# Mutating a minibinder against a DUF2922 protein

The target is a bacterial DUF2922 domain-containing protein, or possibly one domain of it.

Target sequence: MAITTTLRMSFRNQAGKTVSISLDNPKAGLTSAAVEAAMDLMIAKNIFTTSGGDLVSKYDAKLISTDTTDLYNPPA

Starting 72-residue minibinder: DYYKDIDVEVKLDDNDIFIFMESSKTVSKKLAKKIAKRYVKRYAKKYGKDLMGIVIYRFNNKAGVFQVDADD

The two are predicted to dock like this:
């Protein structure tokens, strides 16, 4: 049994579209406050460019977990 | 701190250290993690506590985010 987790940070761009930037396998201890601060800084630094322009506001942030269960594993 | 083609800016916020990396050149994730880990280790020692490194980068117009800690 394997669980993988991704933090999906979603923003609105200048065109009004929702775009996402993801952090794979977030480490334990990542708080909602740290995520909000990271997203604010991602907007302020303006280093992300989308087809609809710059990021202008936070939309949401979600931890997305996928539970993978192996029903067959090849021999080692 | 001394990689001439990579600009690094650091901001500490509670138990998180935000590391902004920017370069006009492509930088491998392995190298970026190595550089970021050095800053995490330095600041964790300076402040006597564990810090979560959150790296926000733009290399050759490709942007992303990843985490590091002192032991990675």
């Amino acid at each position: 049994m394997a669980i993988t987790t991704t933090l999906r940070m979603s923003f609105r761009n200048q065109a009004g579209k929702t775009v996402s930037i993801s952090l794979d396998n977030p480490k334990a201890g990542l708080t909602s406050a740290a995520v909000e601060a990271a997203m604010d800084l991602m907007i302020a630094k303006n280093i992300f460019t989308t087809s609809g322009g710059d990021l202008v506001s936070k939309y949401d942030a979600k931890l997305i977990s996928t539970d993978t269960t192996d029903l067959y594993n090849p021999p080692a | 701190d001394y990689y001439k083609d990579i600009d690094v800016e650091v901001k500490l916020d509670d138990n998180d250290i935000f590391i902004f990396m920017e370069s006009s050149k492509t930088v491998s994730k392995k190298l970026a993690k190595k550089i970021a880990k050095r800053y995490v280790k330095r600041y964790a020692k300076k402040y006597g506590k564990d810090l979560m490194g959150i790296v926000i980068y733009r290399f050759n117009n490709k942007a992303g985010v990843f985490q590091v800690d002192a032991d990675d």

The target's site combines a helix (A34, A37, A38, L41, M42, K45), strand residues such as M9 and L23, and loops spanning P26–L30 and N46–F48. It is largely hydrophobic, with positive charges at K27 and K45.

All structures and binding effects here are computed, not measured. Each mutant is built on and compared with the template, the best binder so far, and mutations always refer to the binder.

## R58→S/V68→Y/D69→F

Problem: Is the target predicted to be bound less tightly after R58→S/V68→Y/D69→F?

Solution: Yes, less tightly. In the template, R58 rests against target I47, while V68 grazes target K27 and loop residue D69 forms a salt bridge with it. Phenylalanine cannot replace that charge, but the mutant cannot be placed reliably, so the cause is uncertain.

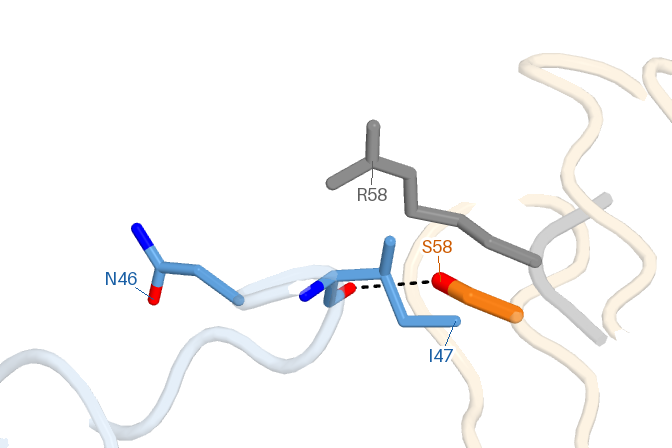
R58→S near target N46 and I47, with the old side chain gray, the new one orange and target residues blue. In every panel, a dashed line is a polar contact in that particular model; the text goes by what most predictions agree on, which may be fewer bonds.

## D16→N

Problem: In predicted binding, is D16→N an improvement or a regression?

Solution: An improvement, and it becomes the template. Both side chains only brush target A34 from strand 2, while binder V65 gains contact with target M42. Removing a charge may help, though the local contacts do not explain the gain.

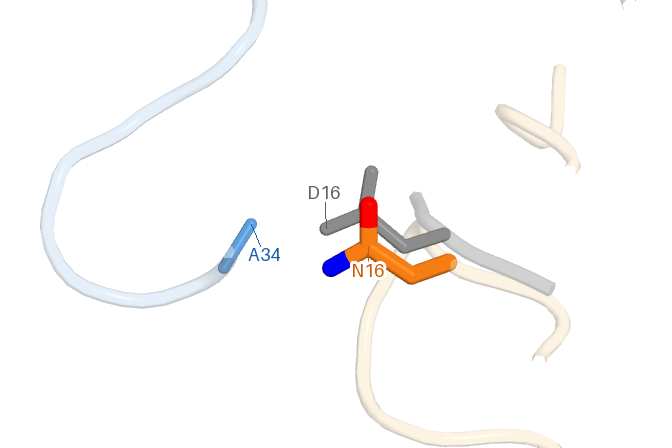
D16→N beside target A34.

## E9→W/A63→F/F66→Y

Problem: What is the modelled effect of E9→W/A63→F/F66→Y on binding?

Solution: Negative. On strand 1, W9 trades a salt bridge with target K45 for packing. On strand 4, F63 keeps target F48 and adds T49, while position 66 still skims target L23. Other contacts shift too, but the lost charge pair may outweigh any added packing.

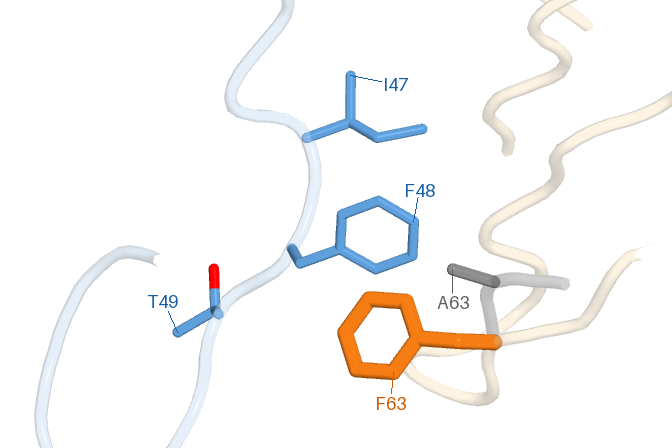
A63→F with target I47, F48 and T49.

## E9→M

Problem: Sort E9→M by prediction: stronger binder, weaker binder, or no change?

Solution: Weaker binder. Methionine lies against target K45 but cannot form glutamate's salt bridge. This lone mutation suggests that the charge matters more than simple contact.

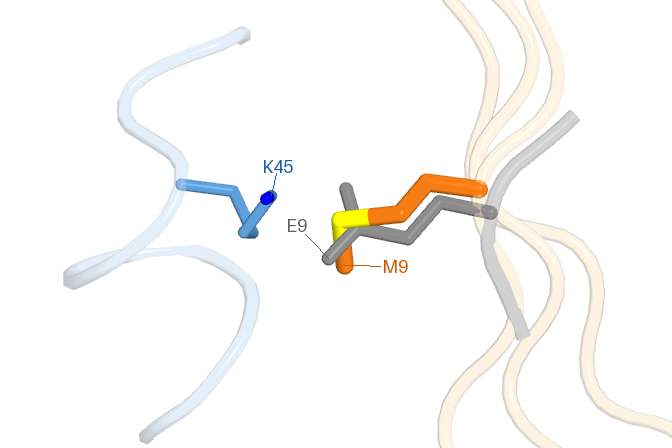
E9→M beside target K45.

## N16→M/M52→H

Problem: What affinity change is expected for N16→M/M52→H?

Solution: A decrease. M16 reaches target L30, and H52 on strand 3 meets target K27 as methionine does. Binder V65 and Q67 gain contacts, but binder F18 loses target A37. The contacts do not single out either mutation.

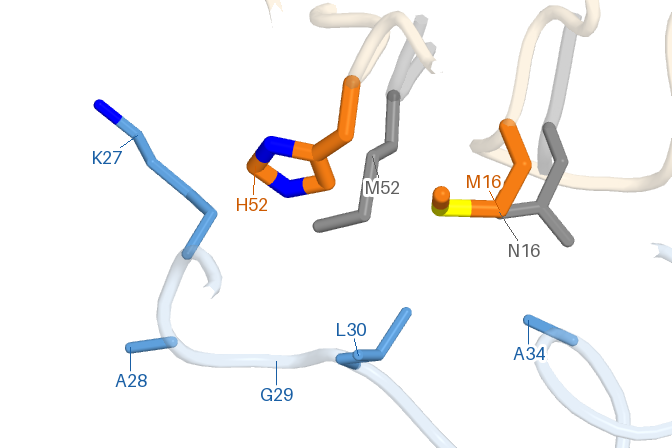
N16→M and M52→H with target K27–L30 and A34.

## Y57→F/A63→L/Q67→Y

Problem: Should we expect looser binding after Y57→F/A63→L/Q67→Y?

Solution: Yes, far looser, with no dependable predicted arrangement. Template Y57 grazes target I47, A63 sits against target F48, and Q67 on strand 4 contacts target L23 and hydrogen-bonds to the target's K27 backbone. Larger residues at 63 and 67 may crowd this strand.

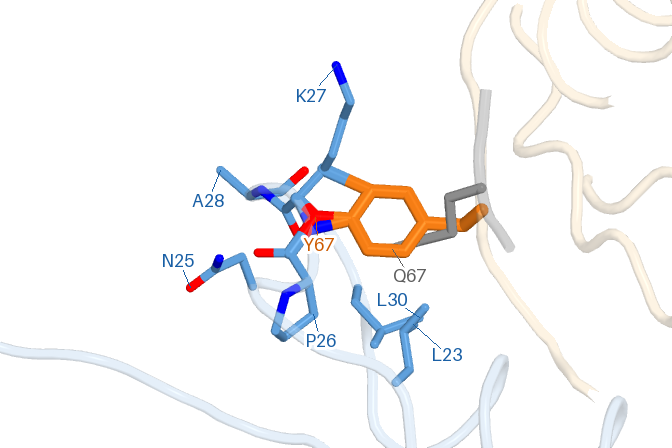
Q67→Y with target L23, P26, K27 and L30.

## M52→F/R58→L/D72→E

Problem: Does M52→F/R58→L/D72→E improve computed binding or set it back?

Solution: It sets it back greatly. Template M52 contacts target K27, loop residue D72 pairs with that lysine's charge, and R58 on strand 3 meets target I47. E72 retains the charge, making the other mutations plausible suspects, but the mutant's placement is too uncertain to tell.

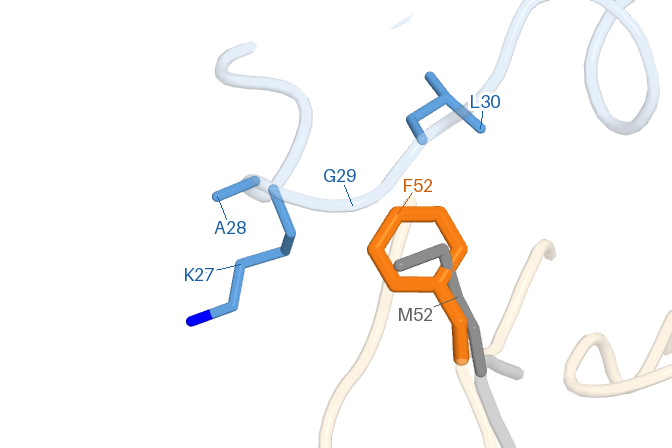
M52→F by the target's K27–L30 loop.

## F18→W/F20→Y

Problem: What is the predicted effect of F18→W/F20→Y on binding?

Solution: Strongly negative. From strand 2, template F18 covers target A37, A38 and L41, and F20 covers target L41 and K45. Larger rings may fit this helix poorly, although no trustworthy model of the complex emerges to check.

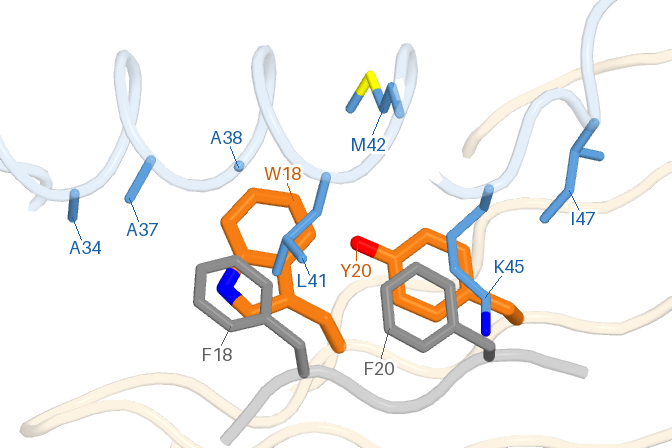
F18→W and F20→Y with target A37, A38, L41 and K45.

## M52→E/I56→K/V68→G

Problem: Is M52→E/I56→K/V68→G modelled as stronger, weaker or unchanged?

Solution: Much weaker, with its docking unresolved. Template I56 on strand 3 nestles against target M42, I47 and F48, while M52 and V68 lie by target K27. Lysine probably suits that hydrophobic patch badly, and glycine can destabilize a strand, but none of these mutations is tested alone.

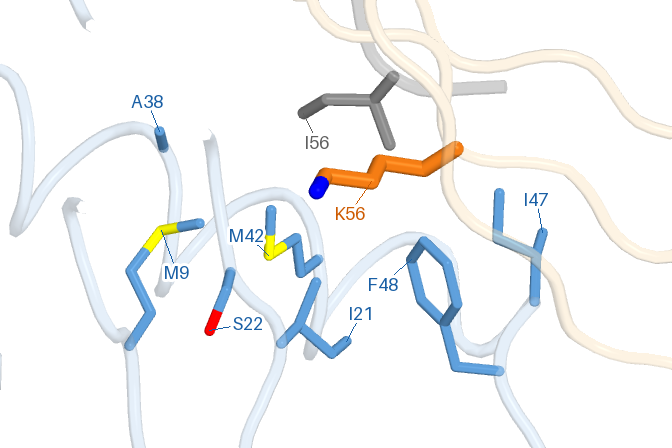
I56→K with target M42, I47 and F48.

## F20→W/E22→M/D72→Y

Problem: How is affinity expected to change with F20→W/E22→M/D72→Y?

Solution: It decreases. W20 keeps target K45 but exchanges target L41 for I47. M22 loses a faint contact with target I47, and Y72 gives up the salt bridge to target K27 without finding a lasting partner. That missing charge pair plausibly contributes.

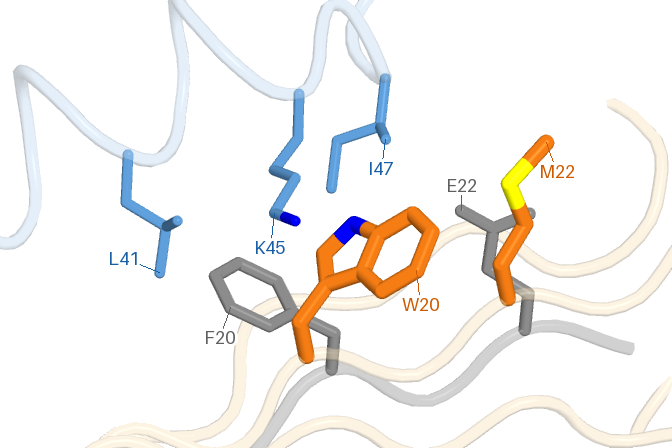
F20→W and E22→M with target L41, K45 and I47.

## Y57→F/R58→K/Q67→A

Problem: Does Y57→F/R58→K/Q67→A loosen predicted binding?

Solution: Yes, it does. Positions 57 and 58 meet target I47 much as before. A67 retains target L23 but loses the packing and hydrogen bond with target K27, and binder V65 loses target M42. Alanine may simply be too short here.

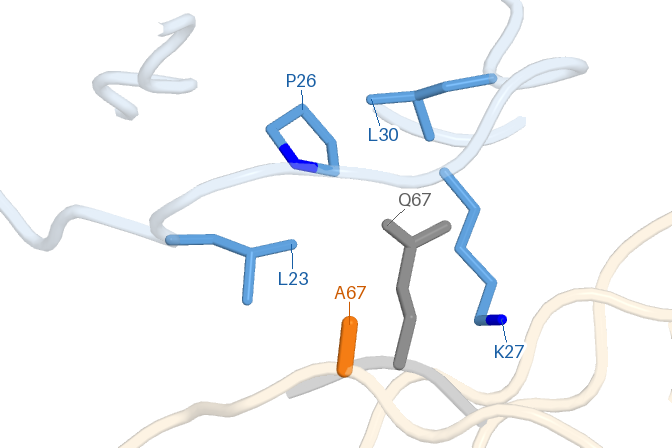
Q67→A with target L23, P26, K27 and L30.

## F18→Y/F20→I/Q67→M

Problem: For modelled binding, is F18→Y/F20→I/Q67→M an improvement or a regression?

Solution: An improvement, and all three mutations enter the template. Y18 preserves its helix contacts, while I20 keeps target K45 and releases L41. M67 sacrifices a hydrogen bond but adds target P26 and L30 to L23 and K27. That broader hydrophobic packing may explain the gain, though the credit cannot be separated.

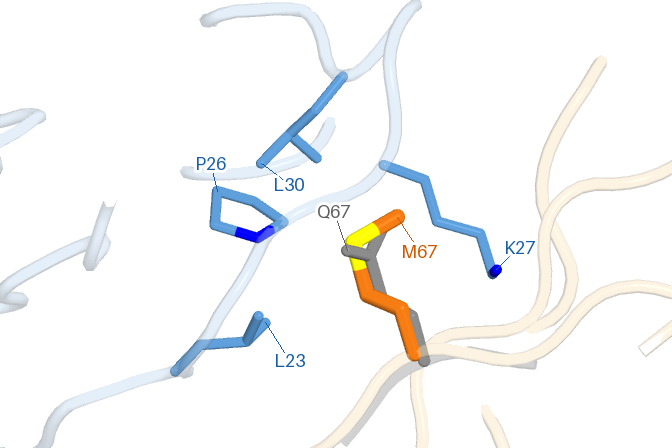
Q67→M with target L23, P26, K27 and L30.

## R58→Y

Problem: What effect does R58→Y have on computed binding?

Solution: Strongly negative. In the current template, R58 both leans on target I47 and hydrogen-bonds to its backbone. Tyrosine keeps only the packing, suggesting that arginine's long reach and hydrogen-bonding tip matter.

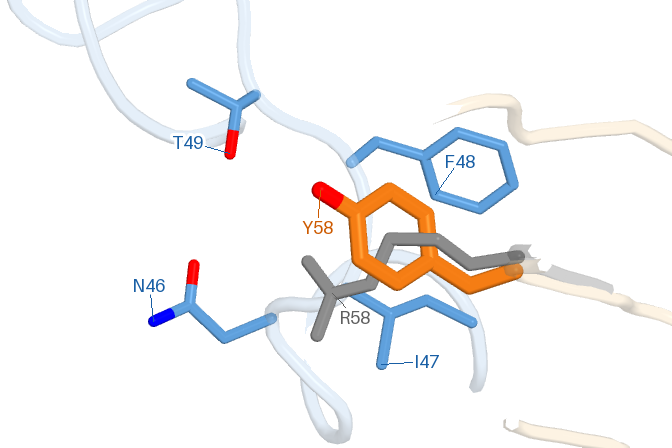
R58→Y by target N46–T49.

## N16→L

Problem: Which predicted bin fits N16→L: stronger binder, weaker binder, or no change?

Solution: Weaker binder. Leucine makes fuller contact with target A34, and binder Y18 gains a hydrogen bond to that residue's backbone. However, binder M52 loses target G29 and L30, and binder V65 loses target M9. The local gain may come at the expense of the wider fit.

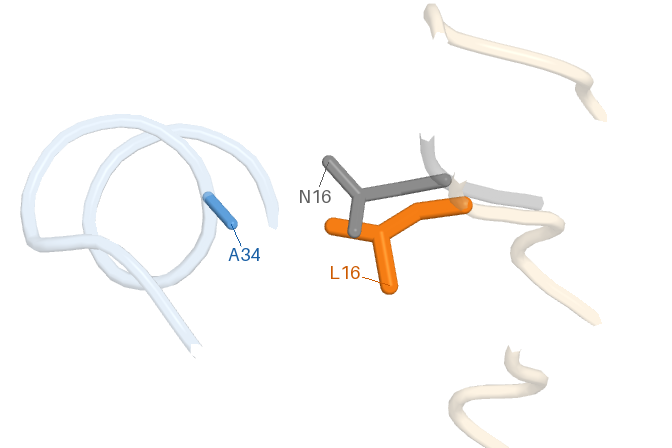
N16→L beside target A34.

## L12→V/M52→L

Problem: What is the expected affinity change for L12→V/M52→L?

Solution: An increase, and both mutations join the template. Position 12 on strand 1 has no persistent target contact either way. Position 52 shifts from target G29 and L30 to K27, while binder V65 loses target M9. Leucine may suit the lysine's hydrocarbon stem, or V12 may act through the binder's fold.

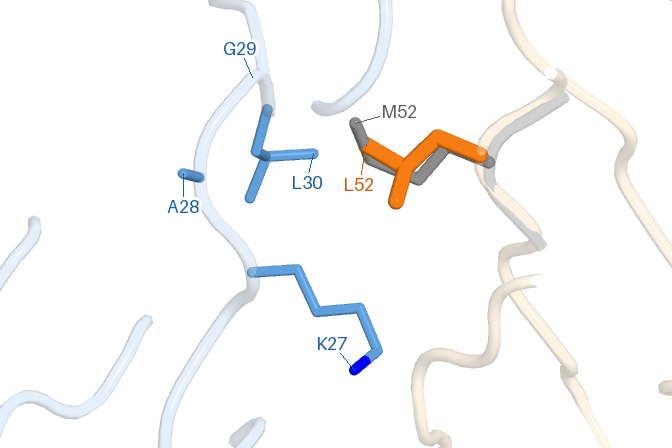
M52→L by target K27–L30.

## E9→A/D69→L/D72→Y

Problem: Is the target expected to be held less tightly after E9→A/D69→L/D72→Y?

Solution: Yes, far less tightly. Template E9 forms a salt bridge with target K45, as D69 and D72 do with target K27. The mutant lacks these acids and has no convincing modelled placement, consistent with charge pairs helping to orient the binder.

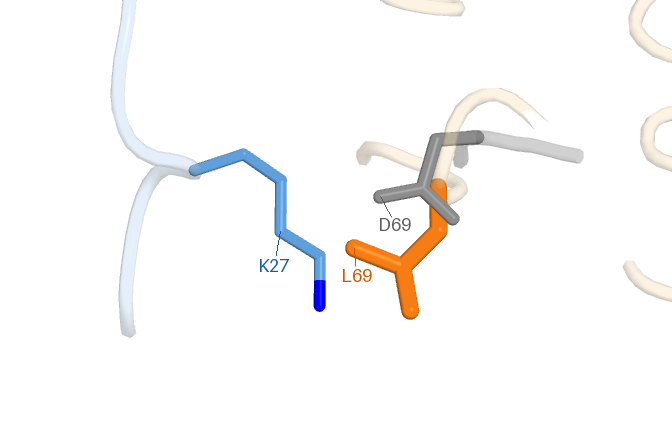
D69→L beside target K27.

## What this target wants

The best design carries L12→V/D16→N/F18→Y/F20→I/M52→L/Q67→M and is predicted to bind far better than the start.

Final sequence: DYYKDIDVEVKVDDNNIYIIMESSKTVSKKLAKKIAKRYVKRYAKKYGKDLLGIVIYRFNNKAGVFMVDADD

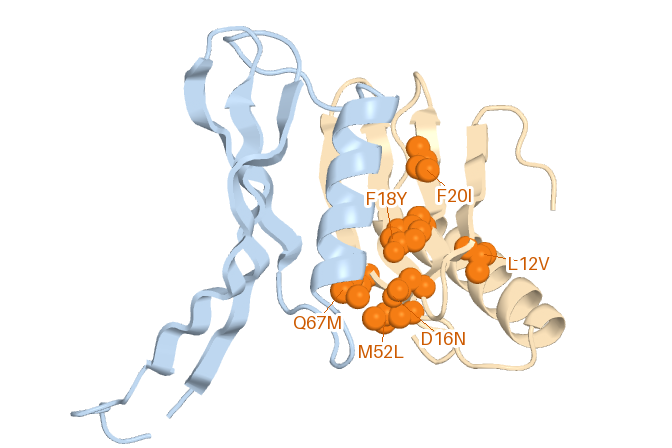
The final complex, with the target pale blue, the binder pale orange and side chains that differ from the start as orange spheres.

The predictions favor a sheet with a hydrophobic face. Binder Y18 and I54 meet the target helix, I20 meets target K45 and I47, and I56 contacts target A38, M42 and F48. Small A63 lies against target F48, V65 against target L23, and L52 against target K27, while flexible, nonpolar M67 spans target L23, P26, K27 and L30.

Around that face, they favor acids at binder 9, 69 and 72 to pair with the target's lysines, arginine at 58 to hydrogen-bond to the backbone of target N46 and I47, and neutral, polar asparagine at 16.

Single mutations argue against methionine at 9, leucine at 16 and tyrosine at 58. Combined mutations warn, less conclusively, against tryptophan at 18 or 20, lysine at 56, bulk at 63, alanine or tyrosine at 67, and losing the acids at 69 and 72.